Mutations in an antibody Fv modelled against a LAGLIDADG homing endonuclease

The starting design is an antibody Fv that sits across two helical segments, and their flanking loops, of a LAGLIDADG homing endonuclease from Littorina saxatilis, possibly a single domain of that protein. All structures and binding effects here are computed, not measured.

Target sequence: MCQDFPNGSLKVIDRLPQPHNSTSYKEAKTLLQRKKKENWKKRNGDYNPQEDPINKLDRRSQTTIFRLRTGHCGLKKHLKRLGLADDALCECGSEEQTPEHILQNCPHLETIRQKFWQEETSVGAKLWGPADKLRKTADFLATTGLRI

Starting design: VH: EVQLQQSGPELVQPGASVKISCKTSGYPFTRYWTHWVKQSHGKSLEWIGGIRPKDGRTSYKQSFKDKATLTVDKSSSTAYMELNSLTSEDSAVYYCATSVFDYWGQGTLVTVSA VL: DILLTQSPAILSVSPGERVSFSCRASQSIYLGLHWFQQRINGSPRLLIEYASRRESGIPSRFSGSGSGTDFTLTINSVESEDIADYYCQQQFGLKHTFGSGTKLEIK

Computed backbone of the complex, before any changes:
Amino acid sequence: MCQDFPNGSLKVIDRLPQPHNSTSYKEAKTLLQRKKKENWKKRNGDYNPQEDPINKLDRRSQTTIFRLRTGHCGLKKHLKRLGLADDALCECGSEEQTPEHILQNCPHLETIRQKFWQEETSVGAKLWGPADKLRKTADFLATTGLRI
Amino acid sequence: EVQLQQSGPELVQPGASVKISCKTSGYPFTRYWTHWVKQSHGKSLEWIGGIRPKDGRTSYKQSFKDKATLTVDKSSSTAYMELNSLTSEDSAVYYCATSVFDYWGQGTLVTVSA
Amino acid sequence: DILLTQSPAILSVSPGERVSFSCRASQSIYLGLHWFQQRINGSPRLLIEYASRRESGIPSRFSGSGSGTDFTLTINSVESEDIADYYCQQQFGLKHTFGSGTKLEIK
């Protein structure tokens, strides 16, 4: 599964239900977390949280990587899903503003991506690689000044 | 060592065209944008545009879209800027620079005289 | 296009004084503001990238701060070699903009 939640050729996680029934809301959040864990397994094999390199990062970097992995971050696709933005489109105008768009495609960030990654680097390496790769991704986000 | 070596000064007639070269070395030219900057005498720096050699993608300041044409020769790691329909307003020093502007050429003086 | 407004146009100070250069963007550019030095007859030289990250080889008396729309370059103790024009530049997106510059003079 790719980052095509509402449009494109990829399957997406549906919007969370409106919180008017705490049991139903909690069940929807649990399903969302399971789908994200399943996506991780497809990329990295069986997930073991105690062996996850994210545990080696400082707290601020952990939060950054976690938000990018889950998509629960202050980017427009997520904000649109919560009703906090009018659309999901990145300011660049080319794609929805998602973690993958920020890390790989957004033309507004090409120069800073080239500064941080001297070679072509996959989303998998940026979000699920060894601790030094995760720190680089966290530093990239800090350097952009984007609020996530 | 990263180097950007520009072609020499140009003295040209109004209405003519000029093509300035920027030969690069010491870094992966095809991956990174090359930028061009104009500086008229006693005036500030003005970004003209940039080109990414890998695929030839360009970006221009709107006021230069009909004035400047950016090209590259990947085999020689050389970027080019052609200025057309020259007027006295085009008399300036022109610089090339790397994608993050950490390295600059020495500048090329273009003088347009009647 | 994103406009960068630098102020003042000229700073005149004595050696050893602290000086600050101002740059304001017409819209938020987050941390995407960079500072350059240009000495007479020289090519521009990158001093600070992404608001506060000093380029390698730049003396520690230079520092940058700010985010969003308001940015400052500071020289803690001016030296005679700092006589130059100083420019801010934004690298947000694929189109870039320079400010008009501030000339630093030493009394």

Numbering is sequential along each chain. The heavy chain meets target Glu110, Thr111 and Gln114 on one helix and the loop that follows. The light chain covers target Pro107 and His108, Ile112 and Lys115, and the stretch from Asp139 to Leu146. Each variant is compared with the reference, the best design so far.

The first variant combines light Glu49→Asp and Tyr50→Asp. Framework residue Glu49 forms a salt bridge with target Lys115, while Tyr50, in CDR-L2, packs on target Ile112, Lys115 and Thr143. The pair is flagged as probably far looser than the reference, and no reliable pose emerges. Asp49 has a shorter reach and Asp50 puts charge where a ring lay on a partly nonpolar surface, so either could be responsible.

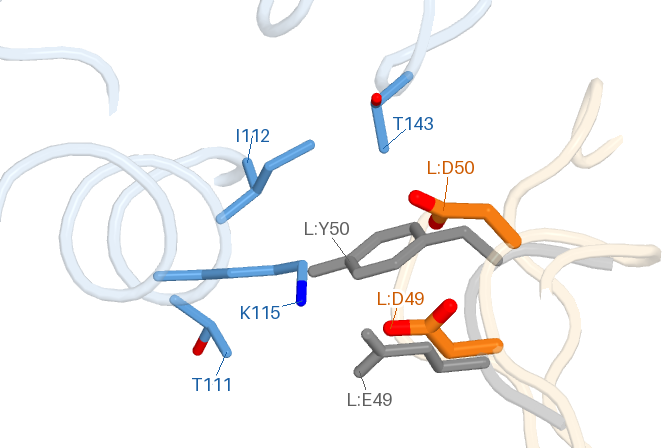
Light Glu49→Asp and Tyr50→Asp on the reference pose near target Ile112, Lys115 and Thr143, with old side chains gray, new ones orange and target residues blue. In every panel, a dashed line is a polar contact in that particular model; a bond that most other predictions lack is treated as absent in the text.

Light Phe92→Ile replaces a CDR-L3 ring that rests on target His108. The predicted verdict is much worsened binding, without a dependable model of the complex. A branched aliphatic side chain may be a poor substitute for a flat ring beside the histidine.

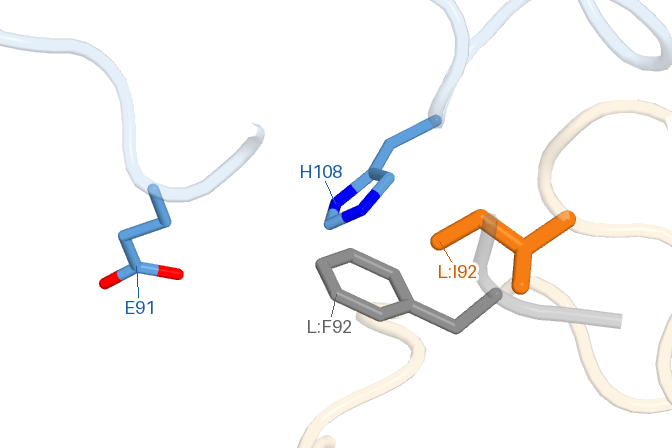
Light Phe92→Ile with target Glu91 and His108.

Heavy Val100→Gly and light Leu94→Phe alter CDR-H3 and CDR-L3, where the old residues contact target Thr111 and Pro107, respectively. Computed binding goes down sharply, and the Fv's position becomes uncertain. Glycine removes a packing side chain and phenylalanine may crowd the target loop, but the two effects cannot be separated.

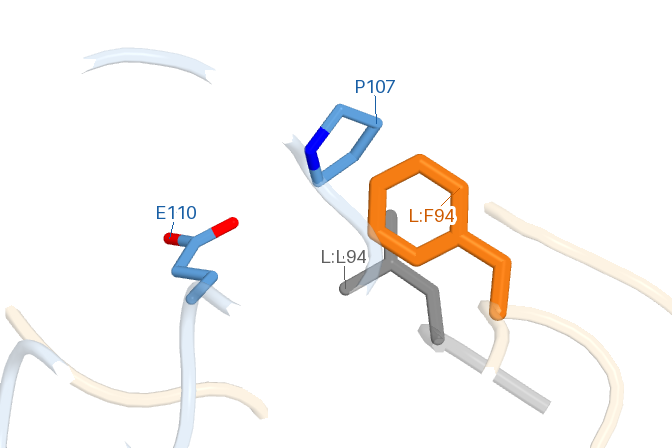
Light Leu94→Phe with target Pro107 and Glu110.

Light Gly93→Ser and Leu94→Asn change neighbours in CDR-L3. Gly93 makes a backbone hydrogen bond with target His108, and Leu94 lies against target Pro107. This variant is predicted to gain affinity and becomes the reference. Ser93 only grazes His108, whereas Asn94 packs on both Pro107 and His108. Light Tyr30 gains packing on target Glu91, and light Leu31 a backbone hydrogen bond with target Thr144, while light Glu49 and Phe92 lose some packing. The benefit may come from a small reseating of the light chain.

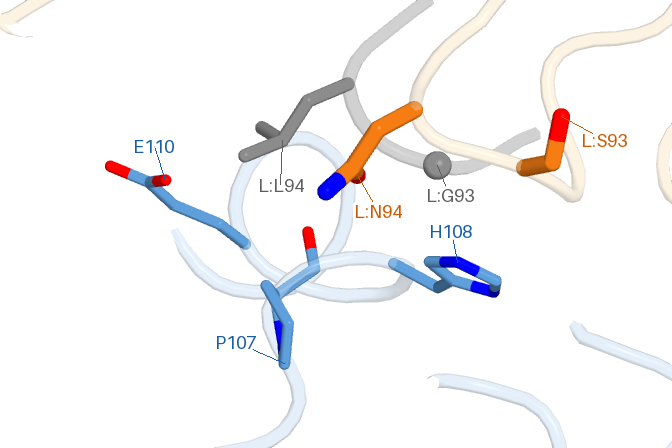
Light Gly93→Ser and Leu94→Asn with target Pro107, His108 and Glu110.

Heavy Val100→Tyr comes with light Tyr50→Leu. The valine touches target Thr111, and the tyrosine covers target Ile112 and Thr143. The expected effect on affinity is strongly detrimental, with no credible pose. Tyrosine may be too large against the helix at heavy 100, or leucine may cover too little at light 50.

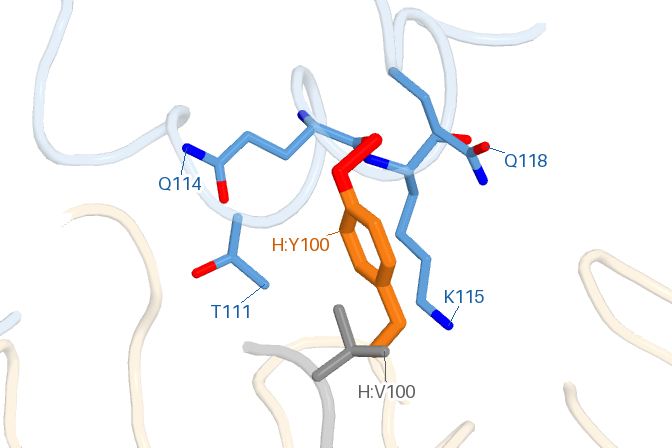
Heavy Val100→Tyr with target Thr111, Gln114, Lys115 and Gln118.

Light Tyr30→Ser and Leu31→Tyr lie in CDR-L1. Tyr30 hydrogen-bonds to target Glu91 and packs on it and on target Gly145 and Leu146. Leu31 lies on target Thr144 and Gly145, bonding backbone to backbone with Thr144. Under these mutations, modelled affinity falls steeply and the complex cannot be placed with confidence. Moving the ring by one position probably uncovers one patch and may crowd the next.

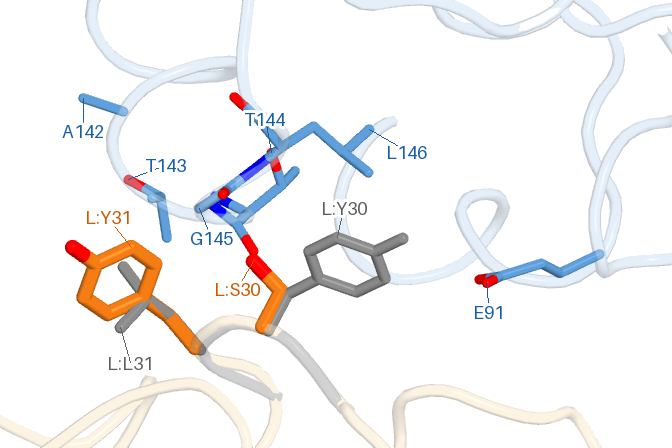
Light Tyr30→Ser and Leu31→Tyr on the reference pose, with target Glu91 and Ala142 to Leu146.

Heavy Tyr32→Ser is paired with light Gly32→Leu. The CDR-H1 tyrosine packs on target Gln114, while the CDR-L1 glycine has no steady contact. The variant is flagged as probably tighter than the reference, and both mutations are carried forward. Heavy Ser32 scarcely reaches Gln114, and light Leu32 brushes target Leu109, Ile112, Thr143 and Thr144. Light Leu31 adds packing on Thr143, and light Phe92 returns to target His108. Leucine may fill a partly nonpolar gap between the helices, although the serine could also contribute.

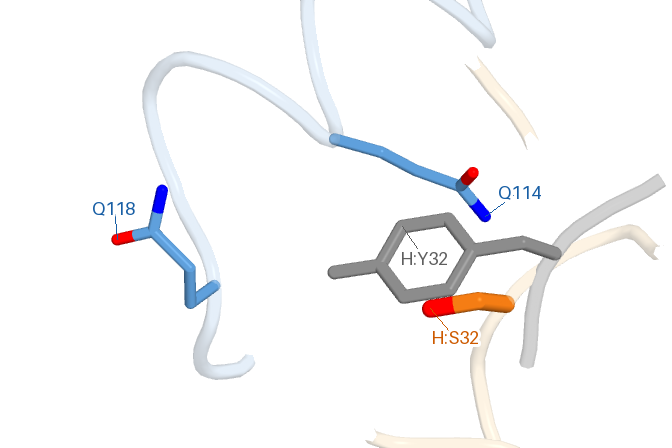
Heavy Tyr32→Ser with target Gln114 and Gln118.

Light Arg53→Lys accompanies light Ser93→Leu. Arg53, in CDR-L2, forms a salt bridge with target Asp139 and both hydrogen-bonds to and packs on target Thr143. Ser93 has only marginal contact with target His108. The computed verdict is worsened binding. Lys53 keeps the hydrogen bond but loses the bridge and the packing, and light Leu31 also leaves Thr143. Leu93 packs on His108, and heavy Trp33 and Ser99 gain hydrogen bonds to target Gln114. These gains appear insufficient, perhaps because arginine's broad guanidinium group serves two partners where lysine serves one.

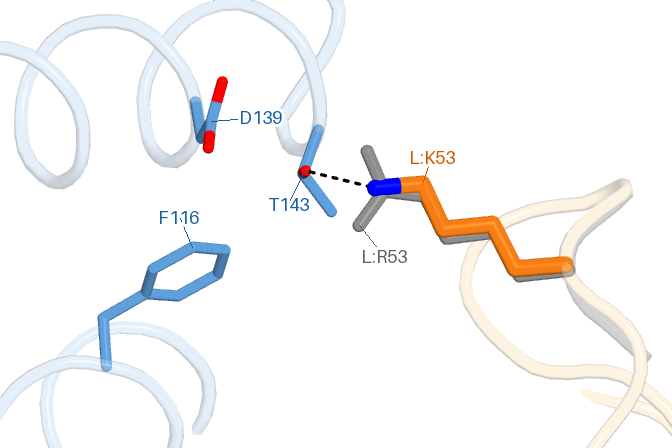
Light Arg53→Lys with target Phe116, Asp139 and Thr143.

Light Leu31→Ser and Asn94→Ser shorten two side chains. Leu31 spans target Thr143 to Gly145 and holds the backbone bond to Thr144, while Asn94 now only skims target Pro107 and His108. Predicted binding goes down markedly, and no pose is trustworthy. The leucine's broader contact makes its loss the likelier cause, though neither mutation is tested alone.

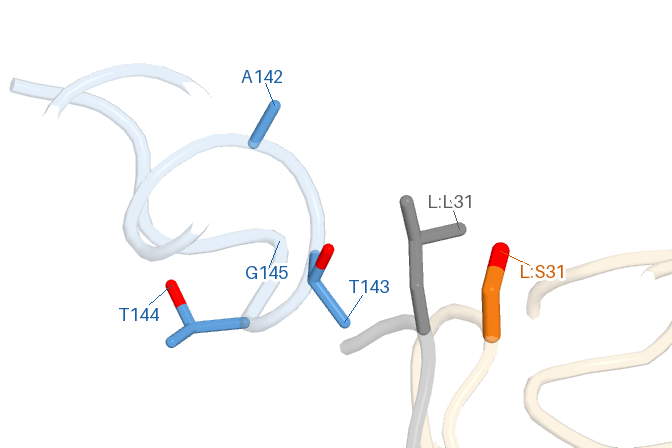
Light Leu31→Ser with target Ala142 to Gly145.

Light Leu32→Asn changes the residue in faint contact with target Leu109, Ile112, Thr143 and Thr144. The variant is expected to lose much of its affinity and yields no reliable complex. Since glycine was tolerated here, lost packing alone is an unlikely explanation. A polar amide may be costly to bury beside nonpolar side chains.

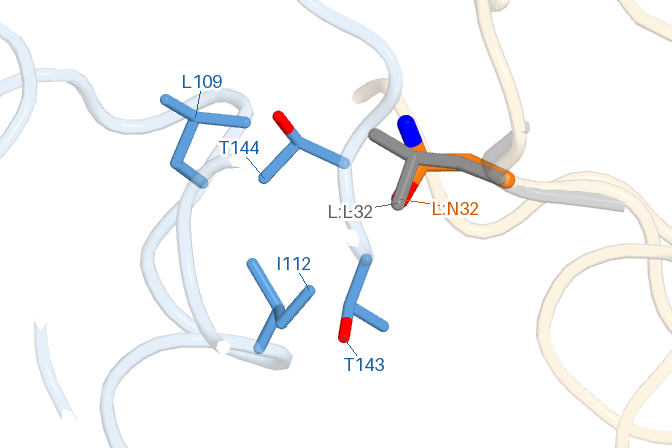
Light Leu32→Asn on the reference pose, with target Leu109, Ile112, Thr143 and Thr144.

Heavy Ser99→Gln is combined with light Ser93→Gly. The CDR-H3 serine lightly touches target Thr111 and Gln114, as the CDR-L3 serine does target His108. Essentially no effect on affinity is expected, and the reference stands. Gln99 packs on Gln114, and Gly93 forms a backbone hydrogen bond with His108. Heavy Trp33 trades its contacts with target Glu110 for a hydrogen bond to Gln114, and heavy Arg31 loses its backbone bond to Gln114. Gains and losses seem to cancel.

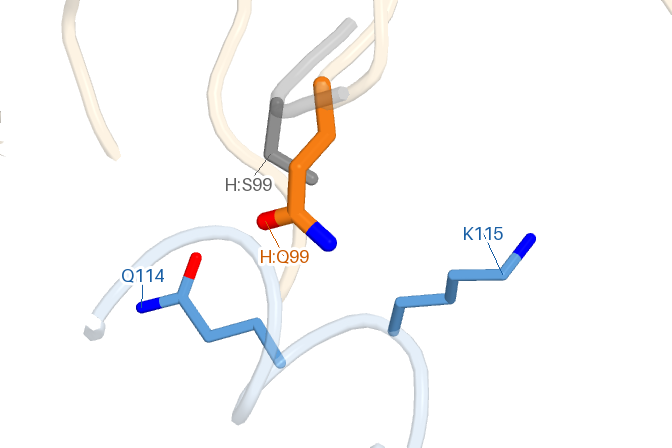
Heavy Ser99→Gln with target Gln114 and Lys115.

Light Phe92→His exchanges the ring packed on target His108 for a smaller, polar one. Under this mutation, predicted affinity goes down. His92 hydrogen-bonds to target Glu91 but no longer packs on His108. Together with the larger decline for isoleucine, this suggests that the site prefers a ring, and a nonpolar one most.

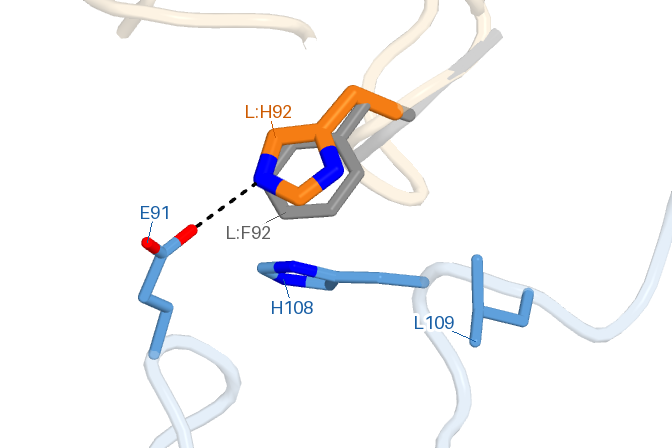
Light Phe92→His with target Glu91, His108 and Leu109.

Light Ser93→Gly, now alone, removes the side chain that grazes target His108. It is flagged as probably tighter than the reference and is carried forward. Gly93 itself remains in only slight contact, without the backbone bond seen earlier, while heavy Ser99 gains a hydrogen bond to target Gln114. Local contacts do not explain the gain, though glycine may relax the loop. The result implies that heavy Gln99 offset this benefit, and hints that light Asn94 drove the earlier gain alongside Ser93.

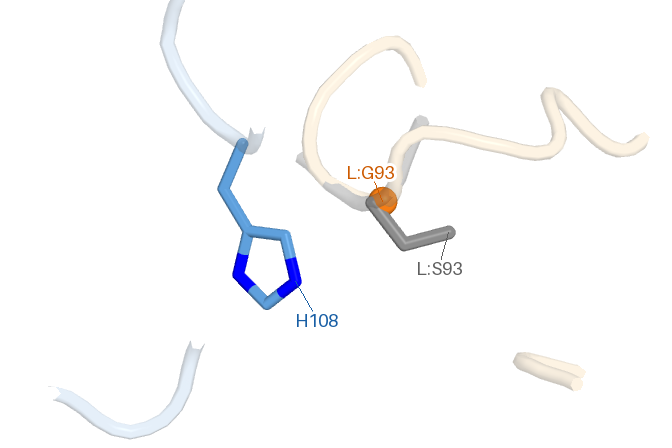
Light Ser93→Gly with target His108.

Heavy Ser99→Asp replaces the residue now hydrogen-bonded to target Gln114. The modelled verdict is worsened binding, and the reference is retained. Asp99 makes only glancing contact with target Thr111 and Gln114. Heavy Arg31 loses its backbone bond to Gln114, light His96 its hydrogen bond to Thr111, and light Phe92 its packing on target Leu109. As with glutamine, a larger side chain seems to disturb neighbouring contacts, and a partly buried charge may add to the cost.

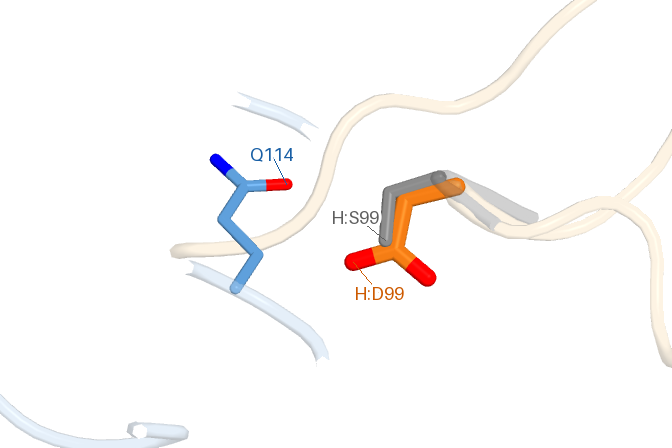
Heavy Ser99→Asp with target Gln114.

The best design overall carries heavy Tyr32→Ser, light Gly32→Leu and light Leu94→Asn, with light Gly93 restored. It is predicted to bind far better than the starting design, and its interface is modelled with confidence.

Final design: VH: EVQLQQSGPELVQPGASVKISCKTSGYPFTRSWTHWVKQSHGKSLEWIGGIRPKDGRTSYKQSFKDKATLTVDKSSSTAYMELNSLTSEDSAVYYCATSVFDYWGQGTLVTVSA VL: DILLTQSPAILSVSPGERVSFSCRASQSIYLLLHWFQQRINGSPRLLIEYASRRESGIPSRFSGSGSGTDFTLTINSVESEDIADYYCQQQFGNKHTFGSGTKLEIK

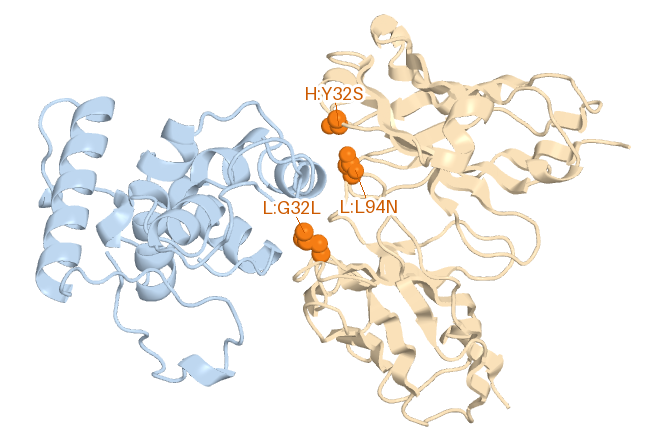
The final complex, with the target pale blue, the binder pale orange and side chains that differ from the start as orange spheres.

Against this target, the predictions favor close aromatic and aliphatic packing by the light chain. That means Phe92 against target His108 and Leu109, and Leu32 near target Leu109 and Ile112. With evidence only from paired mutations, they also favor light Tyr30 and Leu31 over target Thr143 to Leu146, light Tyr50 on target Ile112, Lys115 and Thr143, and a compact heavy Val100 on target Thr111. Long charged side chains, light Glu49 and Arg53, pair with target Lys115 and Asp139. Heavy Arg31, Trp33, Arg52 and Lys54 engage target Glu110, Gln114 and Gln118 to Glu120, although none was varied. Small residues are favored at light 93 (glycine) and at heavy 99 (serine, bonding to target Gln114), and light 94 accommodates asparagine. The predictions argue against a polar amide at light 32, replacing the phenyl ring at light 92, an acid or larger side chain at heavy 99, and trading established packing or salt bridges for isolated new contacts.